The target is a DUF3757 domain-containing protein from Pseudomonas.

Target sequence: MHKLLILSAFTTLAYAGGALADSCPNASDITQKPMGQGFAYTAPGGWSGDNPVADEGDIKSFKFTAVKLNTEVALCDFEGSGPMAGARLALREAKTPDQGDWKDGFCKSGSNNPQDCTFK

Starting nanobody (VHH), numbered sequentially rather than by an antibody scheme: EVQLVESGGGQVETGGSLRLSCQASGSPGRPRVTAWFRQRPGKEREFVATIHWDGTKKTYGSSVKGRFTISRDNAKSTVYLQMNSLKPEDTAVYYCYAKAKFFGSWGQGTQVTVSS

The predicted pose of the binder on its target:
Amino acid sequence: MHKLLILSAFTTLAYAGGALADSCPNASDITQKPMGQGFAYTAPGGWSGDNPVADEGDIKSFKFTAVKLNTEVALCDFEGSGPMAGARLALREAKTPDQGDWKDGFCKSGSNNPQDCTFK
Amino acid sequence: EVQLVESGGGQVETGGSLRLSCQASGSPGRPRVTAWFRQRPGKEREFVATIHWDGTKKTYGSSVKGRFTISRDNAKSTVYLQMNSLKPEDTAVYYCYAKAKFFGSWGQGTQVTVSS
Repeated sequence: MHKLLILSAFTTLAYAGGALADSCPNASDITQKPMGQGFAYTAPGGWSGDNPVADEGDIKSFKFTAVKLNTEVALCDFEGSGPMAGARLALREAKTPDQGDWKDGFCKSGSNNPQDCTFK
Repeated sequence: EVQLVESGGGQVETGGSLRLSCQASGSPGRPRVTAWFRQRPGKEREFVATIHWDGTKKTYGSSVKGRFTISRDNAKSTVYLQMNSLKPEDTAVYYCYAKAKFFGSWGQGTQVTVSS
């Protein structure tokens, strides 16, 4: 009677991206790329968004104002000085509130500091 | 969410006029800014005009300045584009874009055709 032992090798990859963004990116780390009309915006940690009505200079005035955590996506809001300025940067990961004045997955920052609103 | 419906497109002869409408509905509040863009055949989408919700600032693309006028009626949640002195080069699909504080929405577009 041959008993086949099934060797289950679970290769656990160290989650090198386990240092998930625990706050929104700093406004100064946002970069832009032209996209015909307006600009695309990215930041370290996989954050991305666009504003099809933005001007090239808007990015200089960006300030973090809020984060919204939805079921599958985190949304970081940056306002600029003009009516067309601003960007919402998304990261398609489920996140949960950590520190800050969280209400229904929403956290505002009056100081423009992303550390006012942390998440995991 | 804000839903945008464009209307008022059609065919017109060179030198004619059309008035486009962009009516907003859905989620609460007025958008901060409403804009018109157009896409001419074989070209990238281009800016036409903007209006701030409080009416304090209007801007126009250089190819339409002096011929097109953007306006709004907040009671109807509607933004208008009055297009005068139309040229064949104005033939395009015209899109309404409305930006709330954090994100914007596009309409489906309305065709404008200017015959010579």

All structures and binding changes below are predictions, not measurements.

## R32T and F102M

The binder's R32, in CDR1, forms a salt bridge with target E79, while F102, in CDR3, lies against target D77 and R88. Replacing both is predicted to impair binding, so the starting design remains the parent sequence. The mutant cannot be placed reliably on the target. Losing either the charge pair or the aromatic ring could be responsible.

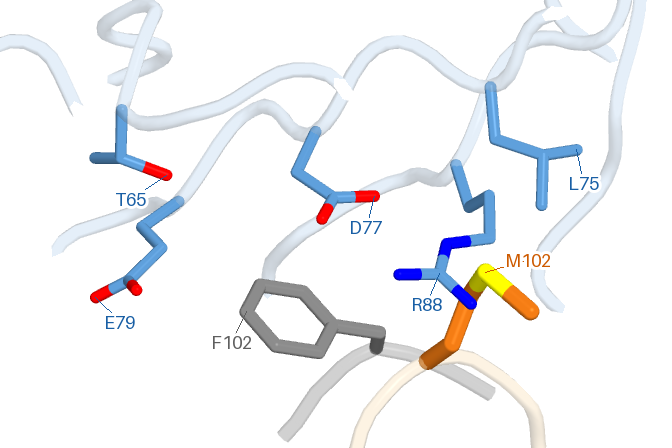
F102M overlaid on the earlier pose near target D77, E79 and R88, with the old side chain gray, the new one orange and target residues blue. These views use one predicted model apiece and draw its polar contacts as dashes; a bond that most other predictions lack is treated as absent in the text.

## G29Y

G29, in the binder's CDR1, makes no consistent contact with the target. With tyrosine here, predicted binding is essentially unchanged, and the parent sequence is kept. The new ring finds no stable partner either, which probably explains why the added bulk matters so little.

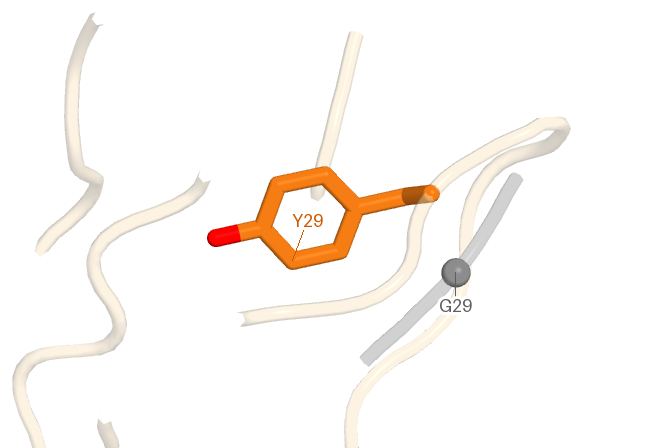
G29Y, with no target residue close enough to show.

## Y97M and F102L

Two aromatic CDR3 residues become aliphatic: Y97, which rests on target P52 and V53, and F102, which meets target D77 and R88. The mutant scores below the parent sequence and is dropped. Its binding position is uncertain. Hydrophobicity alone seems insufficient at one or both sites.

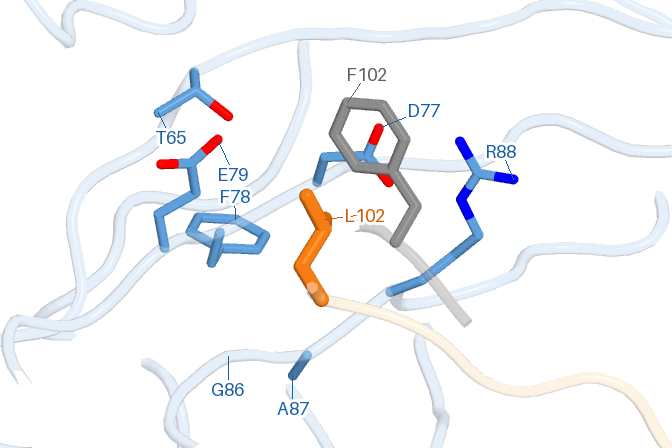
F102L beside target D77, E79 and R88.

## G29Y and H52V

G29Y returns at its noncontacting position, joined by a replacement of H52, the CDR2 residue against target P83. The modelled interface improves, and this mutant becomes the parent sequence.

V52 still meets P83, and Y29 still lacks a steady partner. Binder R32, F37 and F47 gain contacts with target P83, P52 and Q37, respectively, while F102 loses its packing against target R88. Since G29Y alone is neutral, H52V is the likely cause. A compact, nonpolar valine may fit the proline ring better and let its neighbors settle closer.

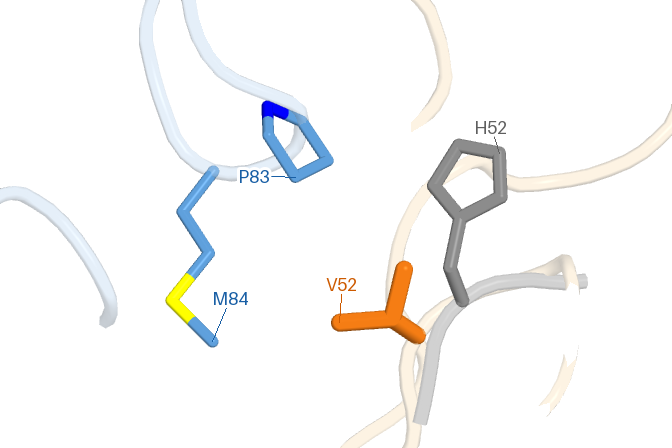
H52V next to target P83 and M84.

## K99Y

In CDR3, K99 runs along target N51 and M84 and donates a hydrogen bond to the backbone of target A85. Predicted binding is far weaker with tyrosine, so lysine stays. No dependable bound arrangement emerges. A rigid, neutral ring is probably a poor substitute for a flexible chain with a charged tip.

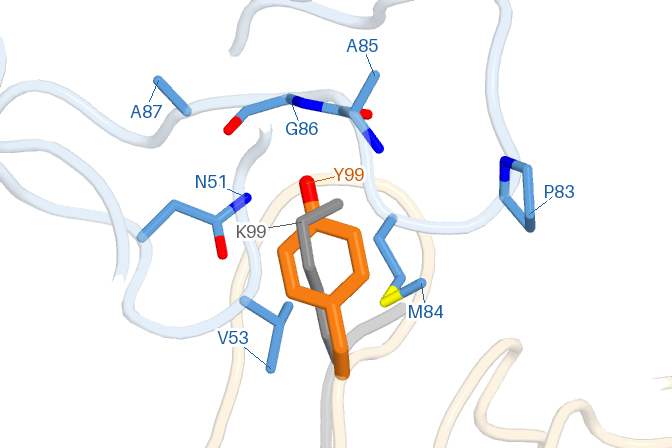
K99Y among target N51, M84 and A85.

## K99Q

Glutamine replaces the same lysine, which contacts target N51, M84 and A85. This mutant is predicted to bind worse and is set aside.

Q99 forms a hydrogen bond with target N51. Meanwhile, binder R32 trades its salt bridge with target E79 for hydrogen bonds to the target backbone at G82, P83 and A85. These new bonds apparently do not make up for the lost salt bridge and the lysine's charge and reach.

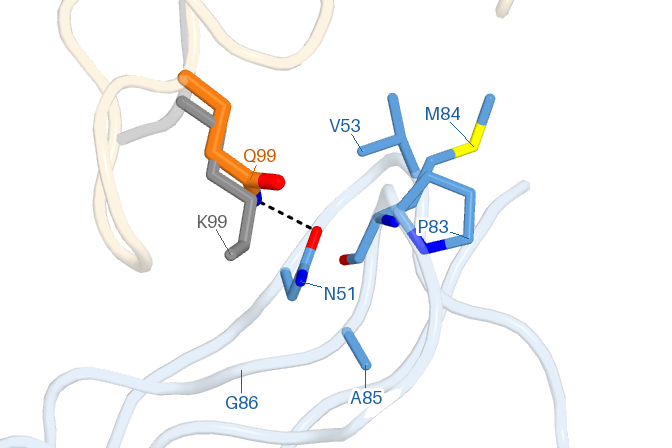
K99Q with target N51, P83, M84 and A85.

## Y97W

Binder Y97, against target P52 and V53, is exchanged for the larger tryptophan. The modelled interface deteriorates, and tyrosine is retained. W97 touches the same two residues, but binder R32 loses contact with target P83, and K99 with target N51. The bulkier ring may nudge the binder out of its close fit.

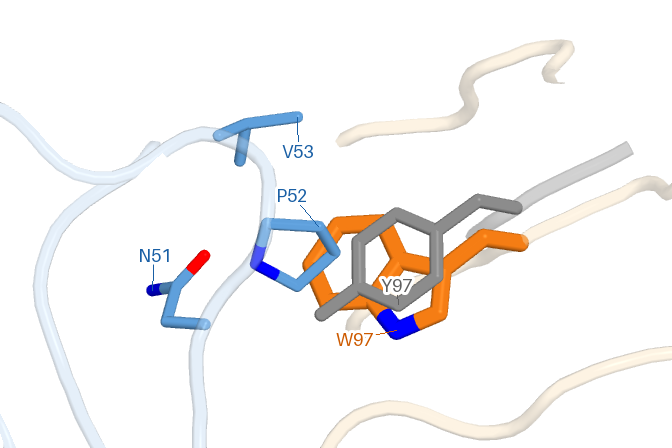
Y97W facing target N51, P52 and V53.

## Y97H

Histidine puts a smaller, more polar ring where binder Y97 covers target P52 and V53. The replacement is predicted to impair binding severely and is discarded. The binder has no well-defined placement. Together with the tryptophan result, this suggests that the site is sensitive to ring size and character, with tyrosine well matched to the proline.

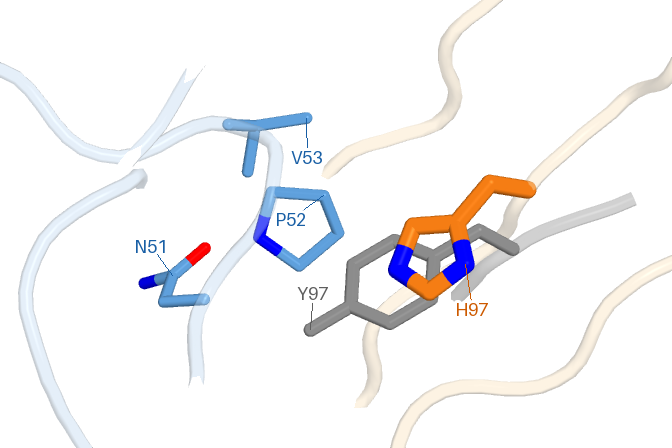
Y97H near target N51, P52 and V53.

## F102Y and G104D

In CDR3, F102 touches target D77 and shares a backbone hydrogen bond with target R88, while G104 has no regular partner. With both replaced, predicted binding is stronger, giving a new parent sequence.

Y102 lies against target A66, F106 and K108 and retains a backbone hydrogen bond to R88. D104 only grazes target D50. Binder K99 loses its contacts with target N51 and A85, and F103 its packing against target R88. The tyrosine's new seat, offering methyl, aromatic and lysine-chain surfaces, plausibly outweighs these losses, but neither replacement is tested alone.

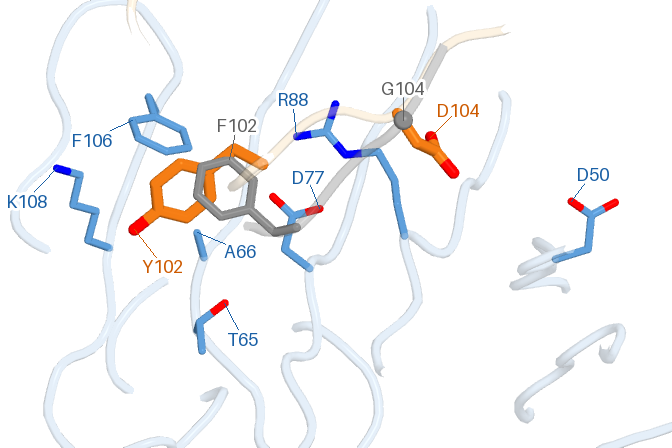
F102Y and G104D near target D50, A66, R88, F106 and K108, with the old binder overlaid on the new pose.

## Y102K

Lysine takes the place of binder Y102, whose ring sits on target A66, F106 and K108. The mutant scores far below the parent sequence and is not kept. Its contacts cannot be assigned with confidence. Lysine lacks the flat packing surface, and its charge may be repelled by target R88 and K108.

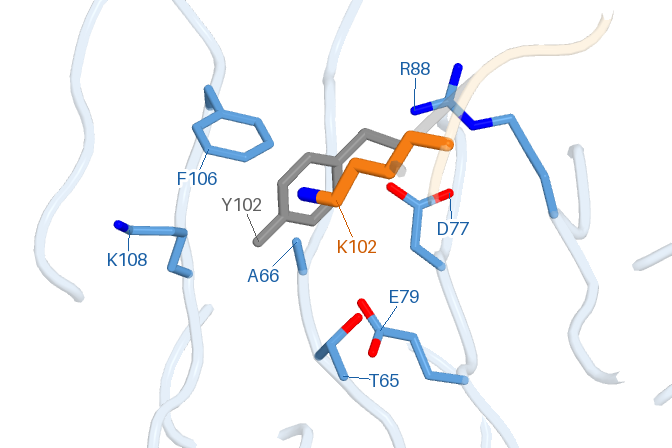
Y102K amid target A66, R88, F106 and K108.

## R32K and Y102S

Binder R32 pairs with target E79 and leans on P83, while Y102 covers target A66, F106 and K108. Shortening both side chains is predicted to impair binding, and the parent sequence stands.

K32 makes no salt bridge and only brushes P83. S102 contacts target D77 in place of the tyrosine's patch. Binder K101 and F103 gain packing against target E79 and R88, respectively, but this seems too little compensation. Either replacement could account for the decline.

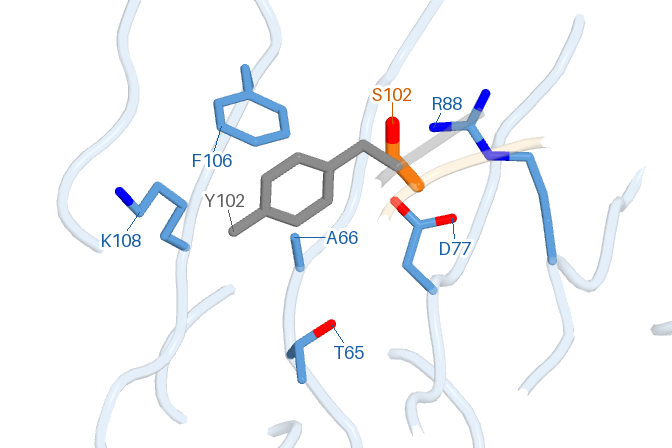
Y102S with target A66, D77, F106 and K108.

## K99N

Binder K99, now alongside target M84 and G86, becomes asparagine. The mutant is predicted to bind much worse and is dropped. No reliable complex is obtained. Asparagine is neutral like glutamine and shorter still, supporting the idea that this position needs length, positive charge or both.

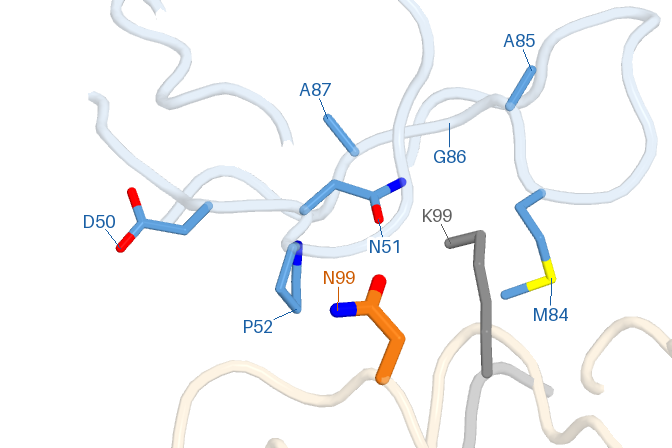
K99N beside target N51, M84 and G86.

## Y97I and K101I

Isoleucine replaces two CDR3 residues: Y97, which lies over target P52, and K101, which lightly touches target E79. Predicted binding is much weaker, so neither is carried forward. The binder's orientation is unresolved. A branched side chain may cover the proline poorly, and removing a positive charge near E79 may also cost something, but the effects cannot be separated.

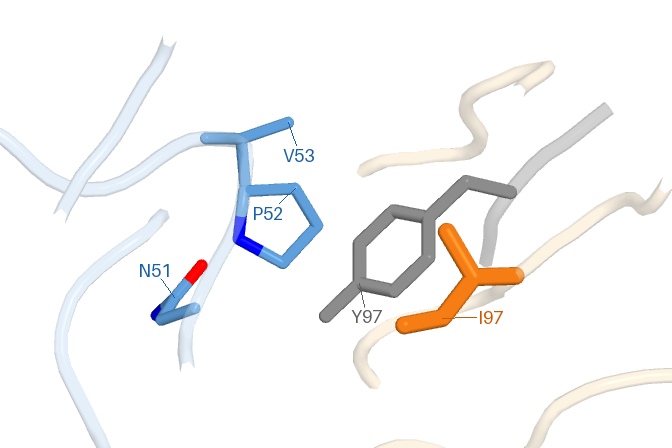
Y97I opposite target N51, P52 and V53.

## K99R

Arginine replaces binder K99, which contacts target M84 and G86. This is predicted to improve binding, and R99 enters the parent sequence. It keeps the G86 contact and meets target N51 instead of M84. Of the replacements tried here, only arginine preserves both a long chain and a positive charge. Its flat guanidinium group may also offer more surface to N51.

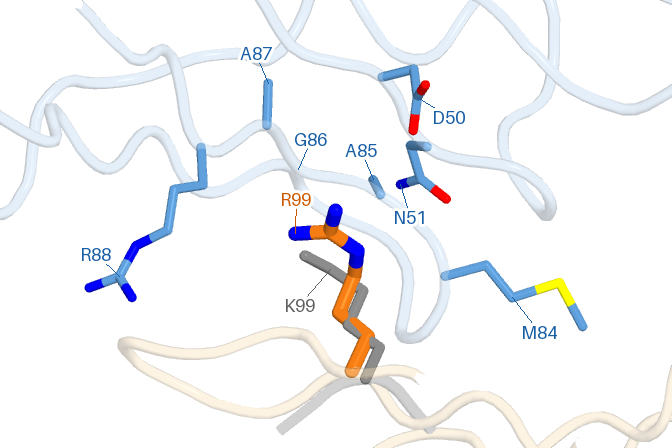
K99R among target D50, N51, M84 and G86.

## A100G

A100, in the binder's CDR3, has no persistent target contact. The glycine mutant scores above the parent sequence and takes its place. G100 makes no steady contact either, and a hydrogen bond that the previous parent had between binder Y29 and target K108 disappears. The contacts do not explain the gain, though glycine may let the loop adopt a less strained shape.

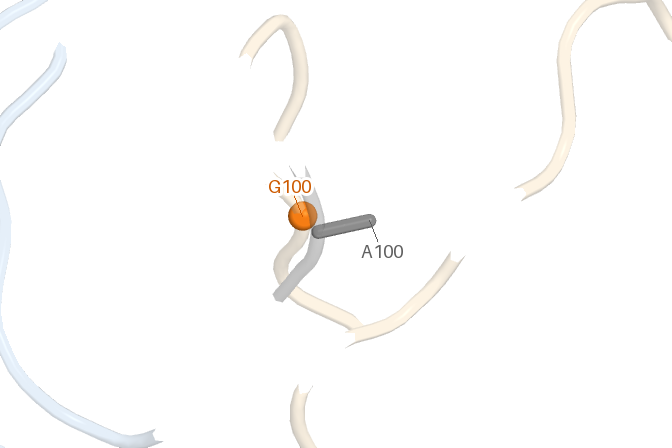
A100G, with no target residue near enough to be drawn.

## T50D and Y102V

T50, in CDR2, sits against target M84, and binder Y102 against target A66, F106 and K108. With both replaced, the modelled interface deteriorates sharply, and the parent sequence is retained.

D50 on the binder only skims target V53 and M84. V102 keeps the backbone hydrogen bond to target R88 but loses the ring's packing, while binder R99 gains a hydrogen bond to the backbone of target G86. A charge beside nonpolar residues and the missing ring are both plausible costs.

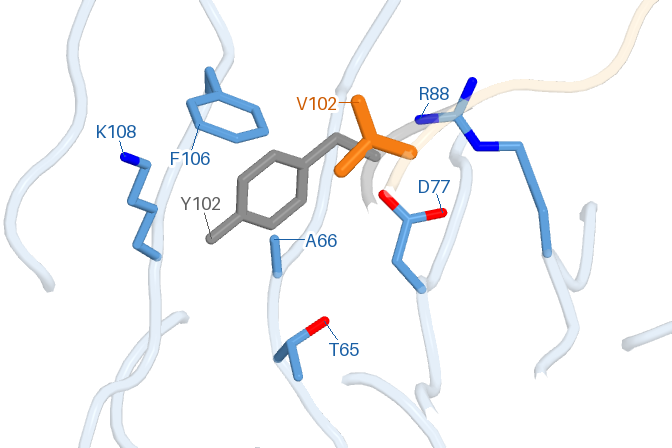
Y102V near target A66, R88, F106 and K108.

## Y97F and F103E

In CDR3, Y97 rests on target P52, and F103 makes marginal contact with target R88. The double mutant is predicted to bind far worse and is discarded. It has no trustworthy placement on the target. The tyrosine hydroxyl may matter, or F103 may support the loop in a way glutamate cannot; this pair does not distinguish the two.

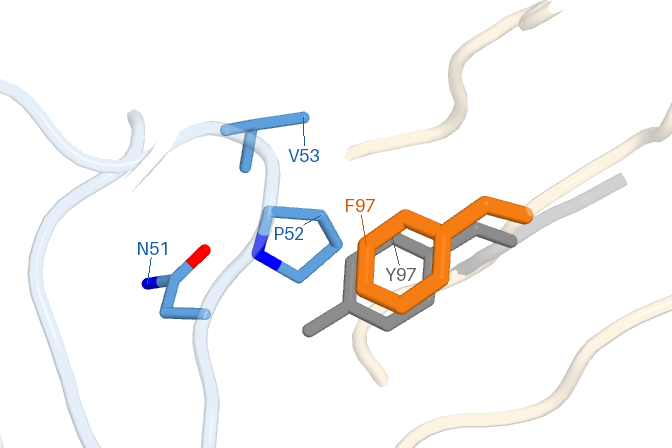
Y97F alongside target N51, P52 and V53.

## The final design and what the target favors

The best design carries G29Y, H52V, K99R, A100G, F102Y and G104D. It is predicted to bind far better than the starting nanobody, with a confidently modelled interface.

Final sequence: EVQLVESGGGQVETGGSLRLSCQASGSPYRPRVTAWFRQRPGKEREFVATIVWDGTKKTYGSSVKGRFTISRDNAKSTVYLQMNSLKPEDTAVYYCYARGKYFDSWGQGTQVTVSS

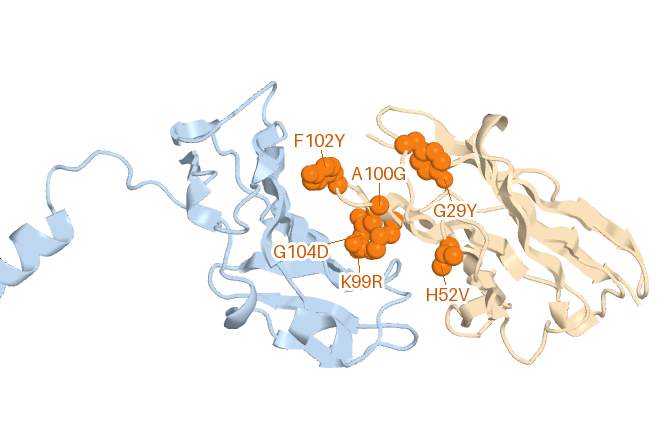
The final complex, with the target pale blue, the binder pale orange and side chains that differ from the start as orange spheres.

The predictions favor a binder that covers two proline-containing target loops with uncharged side chains. Around target P52, V53 and Q37, these are the aromatic binder residues F37, F47, Y97 and W106. Only position 97 is varied in this group, and tyrosine fares best. At target P83 and M84, they are the compact binder residues V33, T50 and V52.

Beside these, the favored binder has long, positive side chains: R32 and K101 at target E79, and R99 at target N51. The evidence is strongest for position 99, since the other two change only in double mutants. Position 102 appears to need an aromatic ring, with tyrosine reaching target A66, F106 and K108. Glycine is preferred to alanine at binder position 100, despite making no steady contact.

The predictions argue against neutral residues at binder position 99, histidine or tryptophan at 97, and lysine at 102. Less directly, they also discourage other nonaromatic residues at 102, acidic residues at 50 or 103, and giving up the salt bridge between binder R32 and target E79.